# Side-chain swaps in a minibinder against Helicobacter isochorismatase hydrolase

The target was isochorismatase hydrolase from Helicobacter.

Target sequence: MPSYIPKQQARLNPKECVFICIDIQEKLFNVMQNKDKMLKNANKLLEGAKIFGANSIVLEQYPQGLGRALLRNQENPKESLIEKISFSAFGEQNFCKALEKLQATTLILFGIETHICVKESAFDAKEKGFKVLIAEDACSSRELHSHSLAIQEMRDLKIQISSTESILFSFLLHAKETNFKAISTLIKN

Starting binder sequence: GMAEQLQAIYDRARDLYNANASPEQMQAVQRRLDALFEANYDEEGSSEVVGIFLKMIDVLSRARARQ

All structures and outcomes described here were computed rather than measured, and real binding may differ.

## L33->E/V50->I

In the starting design, which served as the first parent, L33 of helix 2 lay against target Y62, and V50 of helix 3 against target L28 and R142. The L33->E/V50->I mutant was predicted to be a far worse binder than the parent and was set aside.

It could not be placed reliably on the target, so its contacts were unknown. A charge beside the aromatic ring or extra bulk at position 50 may have been responsible.

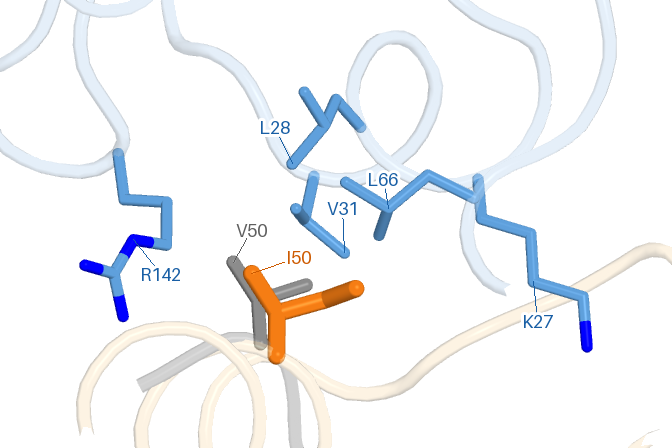
The V50->I swap, with the old side chain in gray, the new one in orange, and target residues, including L28, V31 and R142, in blue. Each close-up shows one of several predicted models, with close polar atoms joined by dashes; some don't hold up in repeat predictions, and the text doesn't count them.

## D42->E/S61->Q

Binder loop residue D42 only grazed target K27, while S61 of helix 3 rested on target I85. Carrying D42->E/S61->Q, the binder was expected to bind less readily, and the parent was retained.

Again, no dependable binding geometry emerged. Glutamine may have been too long for the space beside target I85, but there were no contacts to confirm this.

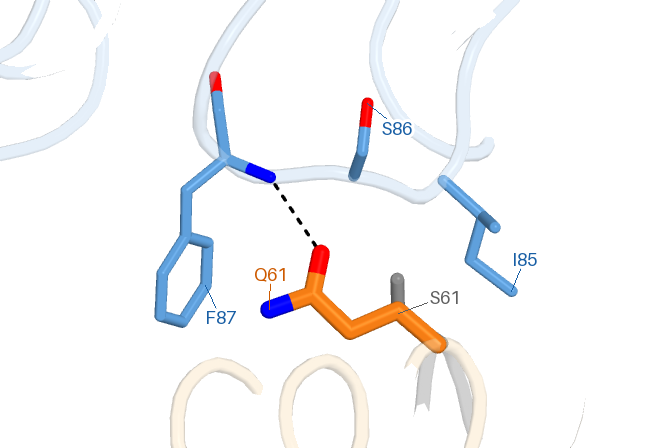
The S61->Q swap beside target I85, S86 and F87.

## I57->R

Binder I57, in helix 3, nestled among target Q61, Y62 and I85. After I57->R, predicted binding deteriorated, and the swap was dropped.

The binder adopted a different pose, in which R57 hydrogen-bonded to target Q61, leaned on F87 and formed a salt bridge with E113, but also approached the like charge of target R142. That repulsion and the loss of the isoleucine's nonpolar fit probably outweighed the new polar interactions.

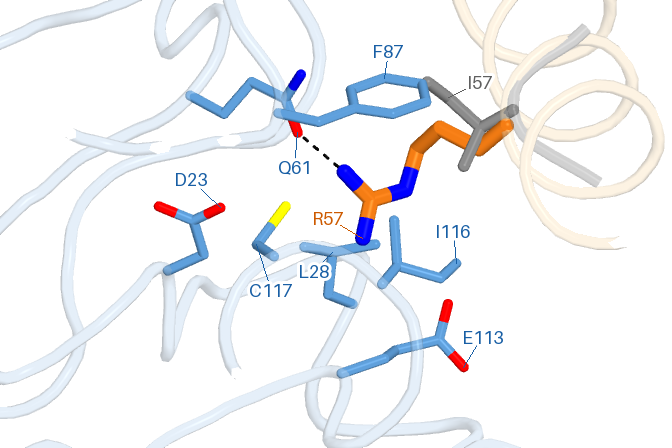
The I57->R swap, with the old binder laid onto the new pose, near target Q61, F87 and E113.

## G45->Y

Binder G45, in the loop between helices 2 and 3, made only marginal contact with target K27 and V31. With G45->Y, engagement of the target was predicted to be greatly enhanced, and this mutant became the parent.

Y45 lay against target K27 and hydrogen-bonded to the backbone of target G65. Binder F37 and L60 both gained contact with target Y62, although the salt bridge from binder R64 to target E92 was lost. The ring probably helped by covering the hydrocarbon stem of the lysine, which glycine had no side chain to reach.

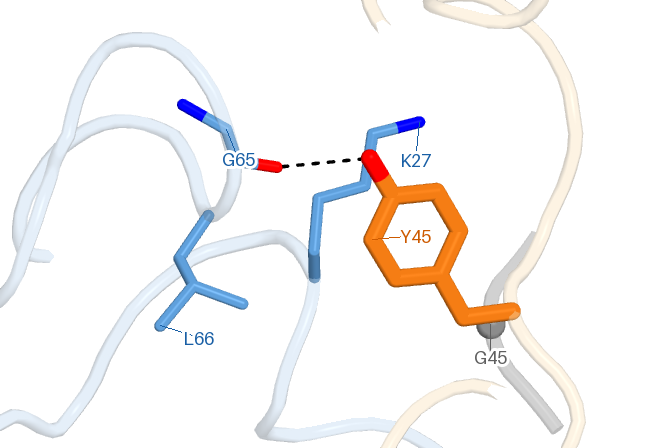
The G45->Y swap with target K27, G65 and L66.

## S47->W/L60->I

In helix 3, binder S47 made a backbone hydrogen bond to target R142, and binder L60 touched target Y62 and I85. With S47->W/L60->I, the modelled binder bound less avidly, so neither swap was kept.

W47 rested on target R142 and E143 without the hydrogen bond, and I60 retained target I85 but no longer reached Y62. Either loss could have explained the decline, for which the added tryptophan surface apparently did not compensate.

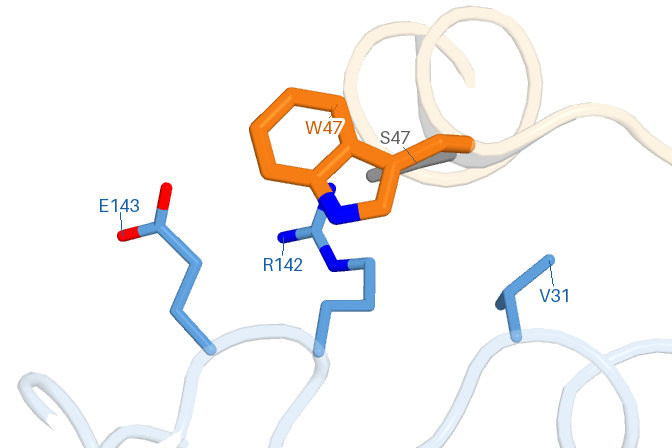
The S47->W swap with target V31, R142 and E143.

## Y41->K/F53->I

Binder loop residue Y41 hydrogen-bonded through its backbone to target K27, while F53 of helix 3 sat against target L66. In the predictions, the Y41->K/F53->I mutant looked like a better binder than the parent, and both swaps were carried forward.

K41 kept the backbone bond, which required no particular side chain, and I53 still met target L66. The salt bridge between binder R64 and target E92 returned. A smaller residue at position 53 may have let the helix settle more comfortably, but the local contacts changed little, and neither swap could be credited alone.

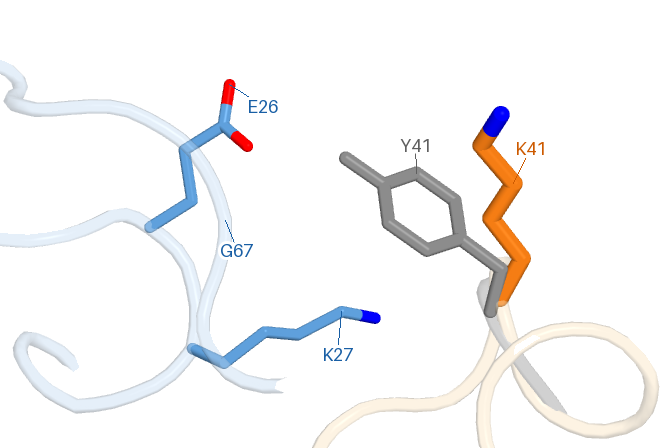
The Y41->K swap with target E26, K27 and G67.

## Y45->Q/R64->H

Binder Y45 covered target K27 and bonded to the target G65 backbone, while R64, late in helix 3, touched target I85 and paired with E92. Once given Y45->Q/R64->H, the binder was computed to bind far less readily, and the parent stood.

Q45 still touched target K27 but lacked the hydrogen bond, and H64 lost the salt bridge and scarcely reached target I85. Binder I57 gained contact with target F87, whereas binder Q30 lost its bond to target Y62 and binder V50 its contact with target L28. Removing the ring at position 45 plausibly contributed, although the shorter side chain at 64 may also have mattered.

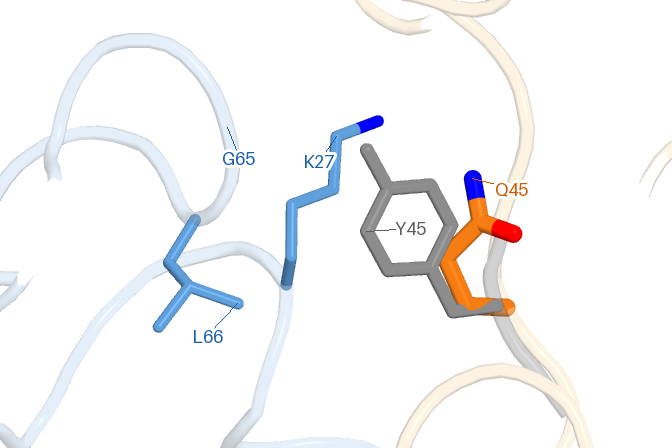
The Y45->Q swap with target K27, G65 and L66.

## I53->Y/R64->L

Binder I53 contacted target L66, and binder R64 engaged target I85 and E92. Modelled binding deteriorated sharply after I53->Y/R64->L, and the mutant was discarded.

Y53 hydrogen-bonded to target Q61 and pressed against Q61, Y62 and L66, while L64 kept target I85 but could not form a salt bridge. Target Y62 lost both its hydrogen bond with binder Q30 and its contact with binder L60. The bulky tyrosine may therefore have made its own contacts at its neighbors' expense, though the loss of charge at 64 was an alternative explanation.

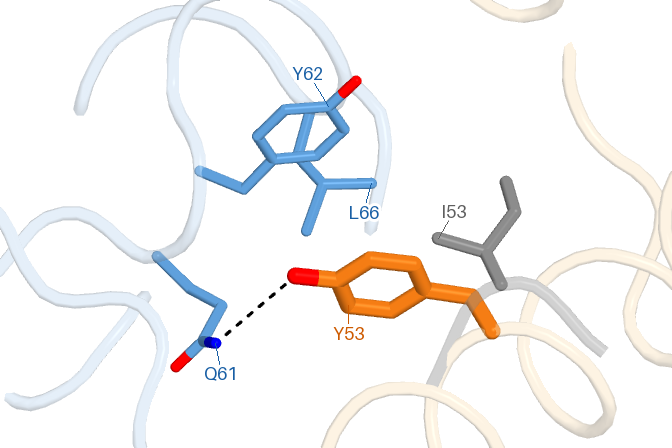
The I53->Y swap with target Q61, Y62 and L66.

## Q30->R/D58->H

Binder Q30, in helix 2, hydrogen-bonded to target Y62, and D58, in helix 3, lay on target F87. When the binder took on Q30->R/D58->H, its predicted engagement was preserved, and the parent was left unchanged.

R30 kept the hydrogen bond and also lay along target Y62, H58 still touched target F87, and binder R64 gained a bond to the target G91 backbone. Both replacements seemed to fill the old roles, with no evident benefit from the extra contacts.

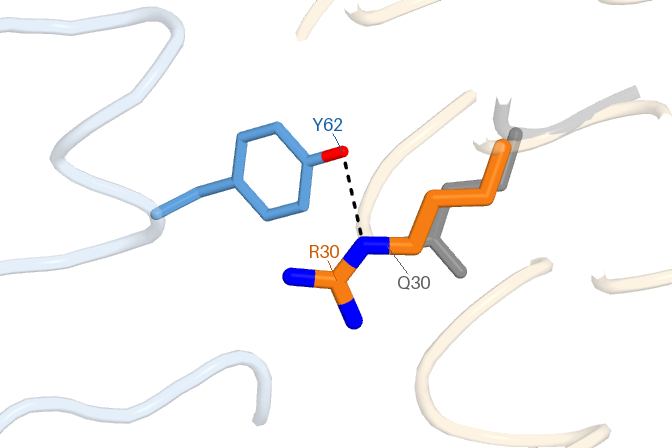
The Q30->R swap beside target Y62.

## Y45->F

The Y45->F swap removed only the hydroxyl from the binder tyrosine that lay on target K27 and bonded to the target G65 backbone. With it, the binder was expected to bind about as avidly as before, and tyrosine was retained.

F45 kept the contact with target K27 and gave up the hydrogen bond. This single swap suggested that the large gain over glycine had come mainly from the aromatic ring, with the hydroxyl adding little.

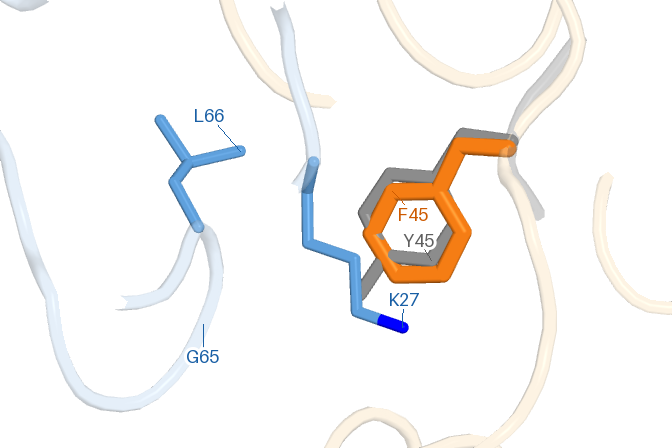
The Y45->F swap with target K27, G65 and L66.

## D34->I/Y45->W

Binder D34, in helix 2, hydrogen-bonded to target Y62, while binder Y45 spanned target K27 and G65. The D34->I/Y45->W mutant was modelled as a worse binder than the parent and went no further.

I34 touched target Q64 instead of bonding to Y62, and W45 stayed on target K27 without the bond to G65. Binder V50 also drew away from target L28, and binder I53 from target L66. Since phenylalanine had shown the G65 bond to be dispensable, the likelier causes were the lost aspartate bond or an oversized ring at 45.

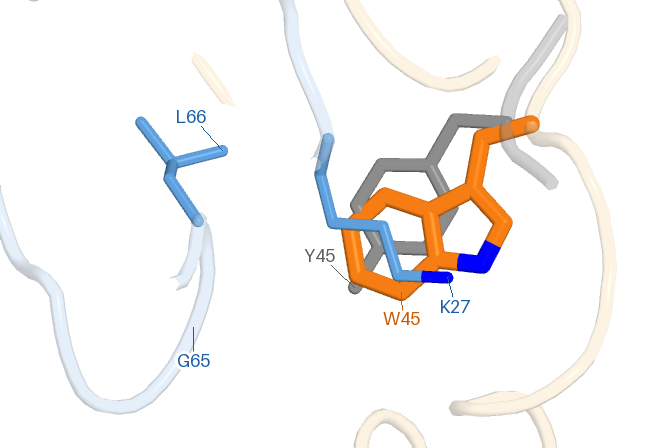
The Y45->W swap with target K27, G65 and L66.

## Q30->A/I53->A

Binder Q30 supplied a hydrogen bond to target Y62, and binder I53 rested on target L66. Bearing Q30->A/I53->A, the binder was predicted to bind more readily, and this mutant became the parent.

Each alanine only skimmed its former partner, so the contacts did not explain the gain. Relief of crowding was one possibility, consistent with the whole series at position 53: mutants fared better as it shrank from phenylalanine to isoleucine to alanine, and far worse with tyrosine. Each of those mutants, however, carried a second swap.

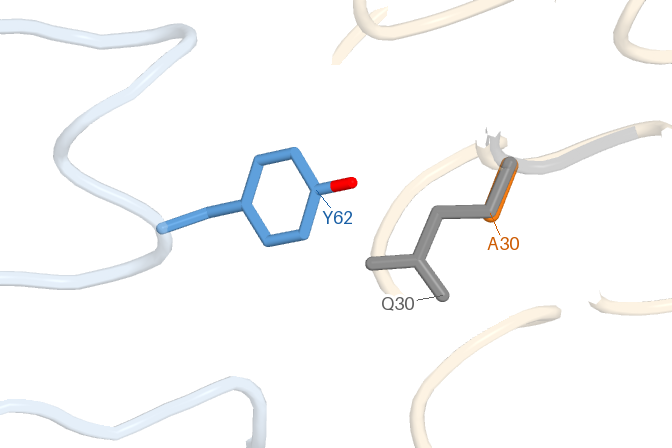
The Q30->A swap beside target Y62.

## G51->A

Binder G51, in helix 3, lay just within reach of target R142. After G51->A, computed binding remained comparable, and the swap was not adopted.

A51 was similarly peripheral, and the backbone hydrogen bond from binder S47 to target R142 disappeared. Alanine generally stabilizes a helix relative to glycine, which may have offset that loss, or the bond may have mattered little.

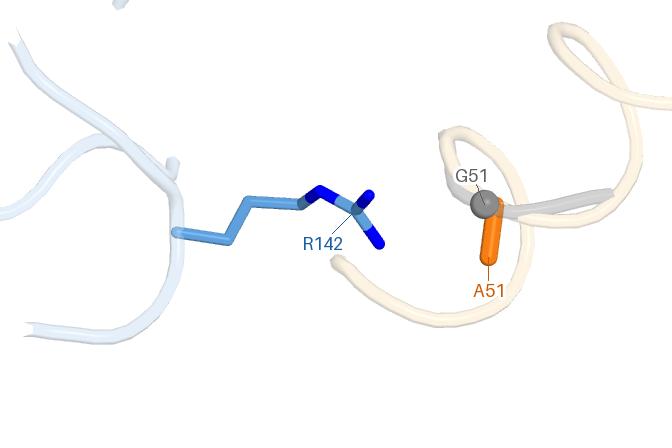
The G51->A swap beside target R142.

## L54->S

Binder L54, in the middle of helix 3, pressed against target F87. With L54->S, engagement of the target was expected to be impaired, so leucine stayed.

S54 hardly reached target F87, and binder L60 lost contact with target Y62. A short polar side chain probably could not replace the nonpolar surface that leucine presented to the phenyl ring.

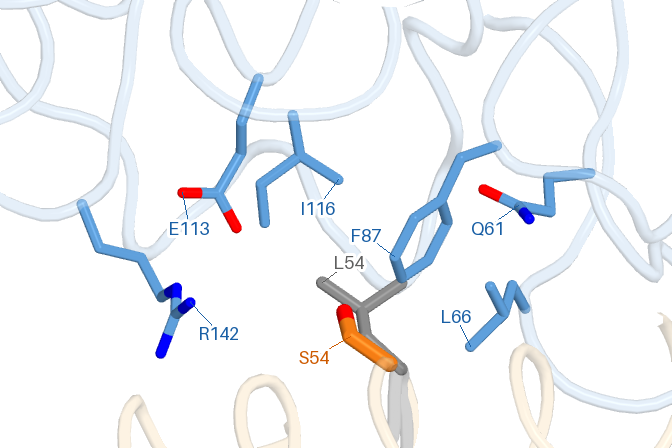
The L54->S swap among target Q61, L66, F87, E113, I116 and R142.

## L54->G/D58->F

Binder L54 and D58, a helical turn apart, both touched target F87. With L54->G/D58->F, the binder was predicted to bind far less avidly, and the parent was kept.

F58 lay against target F87, but G54 was left almost out of contact, and binder L60 again parted from target Y62. As with serine, removing the leucine probably left a gap, and glycine may also have loosened the helix. The ring at 58 did not make up the deficit and may have added a cost of its own.

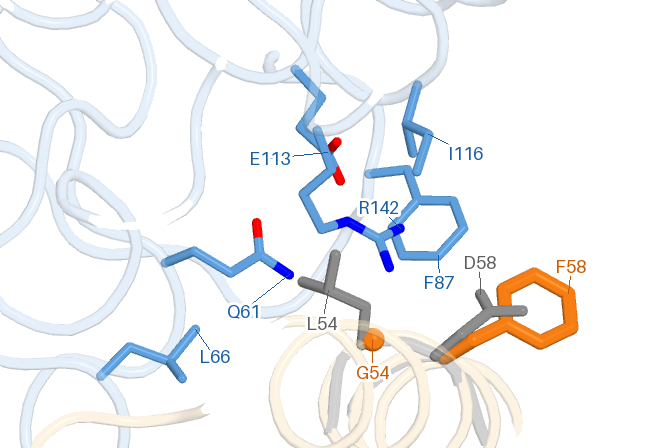
The L54->G/D58->F swaps among target Q61, L66, F87, E113, I116 and R142.

## The resulting design and the target's preferences

The best design of the series combined Q30->A/Y41->K/G45->Y/F53->A. It was predicted to bind far better than the starting design, and its interface was modelled with confidence.

Final binder sequence: GMAEQLQAIYDRARDLYNANASPEQMQAVARRLDALFEANKDEEYSSEVVGIALKMIDVLSRARARQ

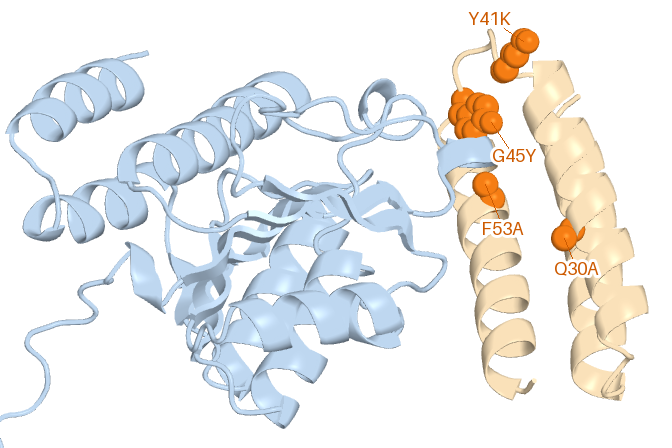
The whole final complex, with the target in pale blue, the binder in pale orange, and side chains that differ from the start as orange spheres.

In this complex, binder L33, D34, F37, I57 and L60 gathered around target Y62, with D34 supplying a hydrogen bond. Target K27 was held by the ring of binder Y45 and the backbones of binder K41 and E43. Along helix 3, S47 and V50 met target R142, with V50 also covering target L28 and V31. Further on, binder L54 and D58 met target F87, and binder I57, S61 and R64 lined target I85.

The predictions most clearly favored tyrosine or phenylalanine at binder position 45, a substantial nonpolar side chain such as leucine at 54, and isoleucine over arginine at 57. Less certainly, because the swaps came in pairs, they favored a small residue at 53 and retention of L33, D34, S47, V50, L60, S61 and R64. Position 30 did not need its hydrogen bond, 41 accepted lysine, 51 alanine and 58 histidine.

The choices to avoid, on these predictions, were glycine at 45, serine at 54 and arginine at 57, and more tentatively glutamine or tryptophan at 45, an aromatic ring at 53 and glycine at 54. Overall, the predictions favored well-sized nonpolar cover for target K27, Y62, I85 and F87 over the addition of hydrogen bonds or salt bridges.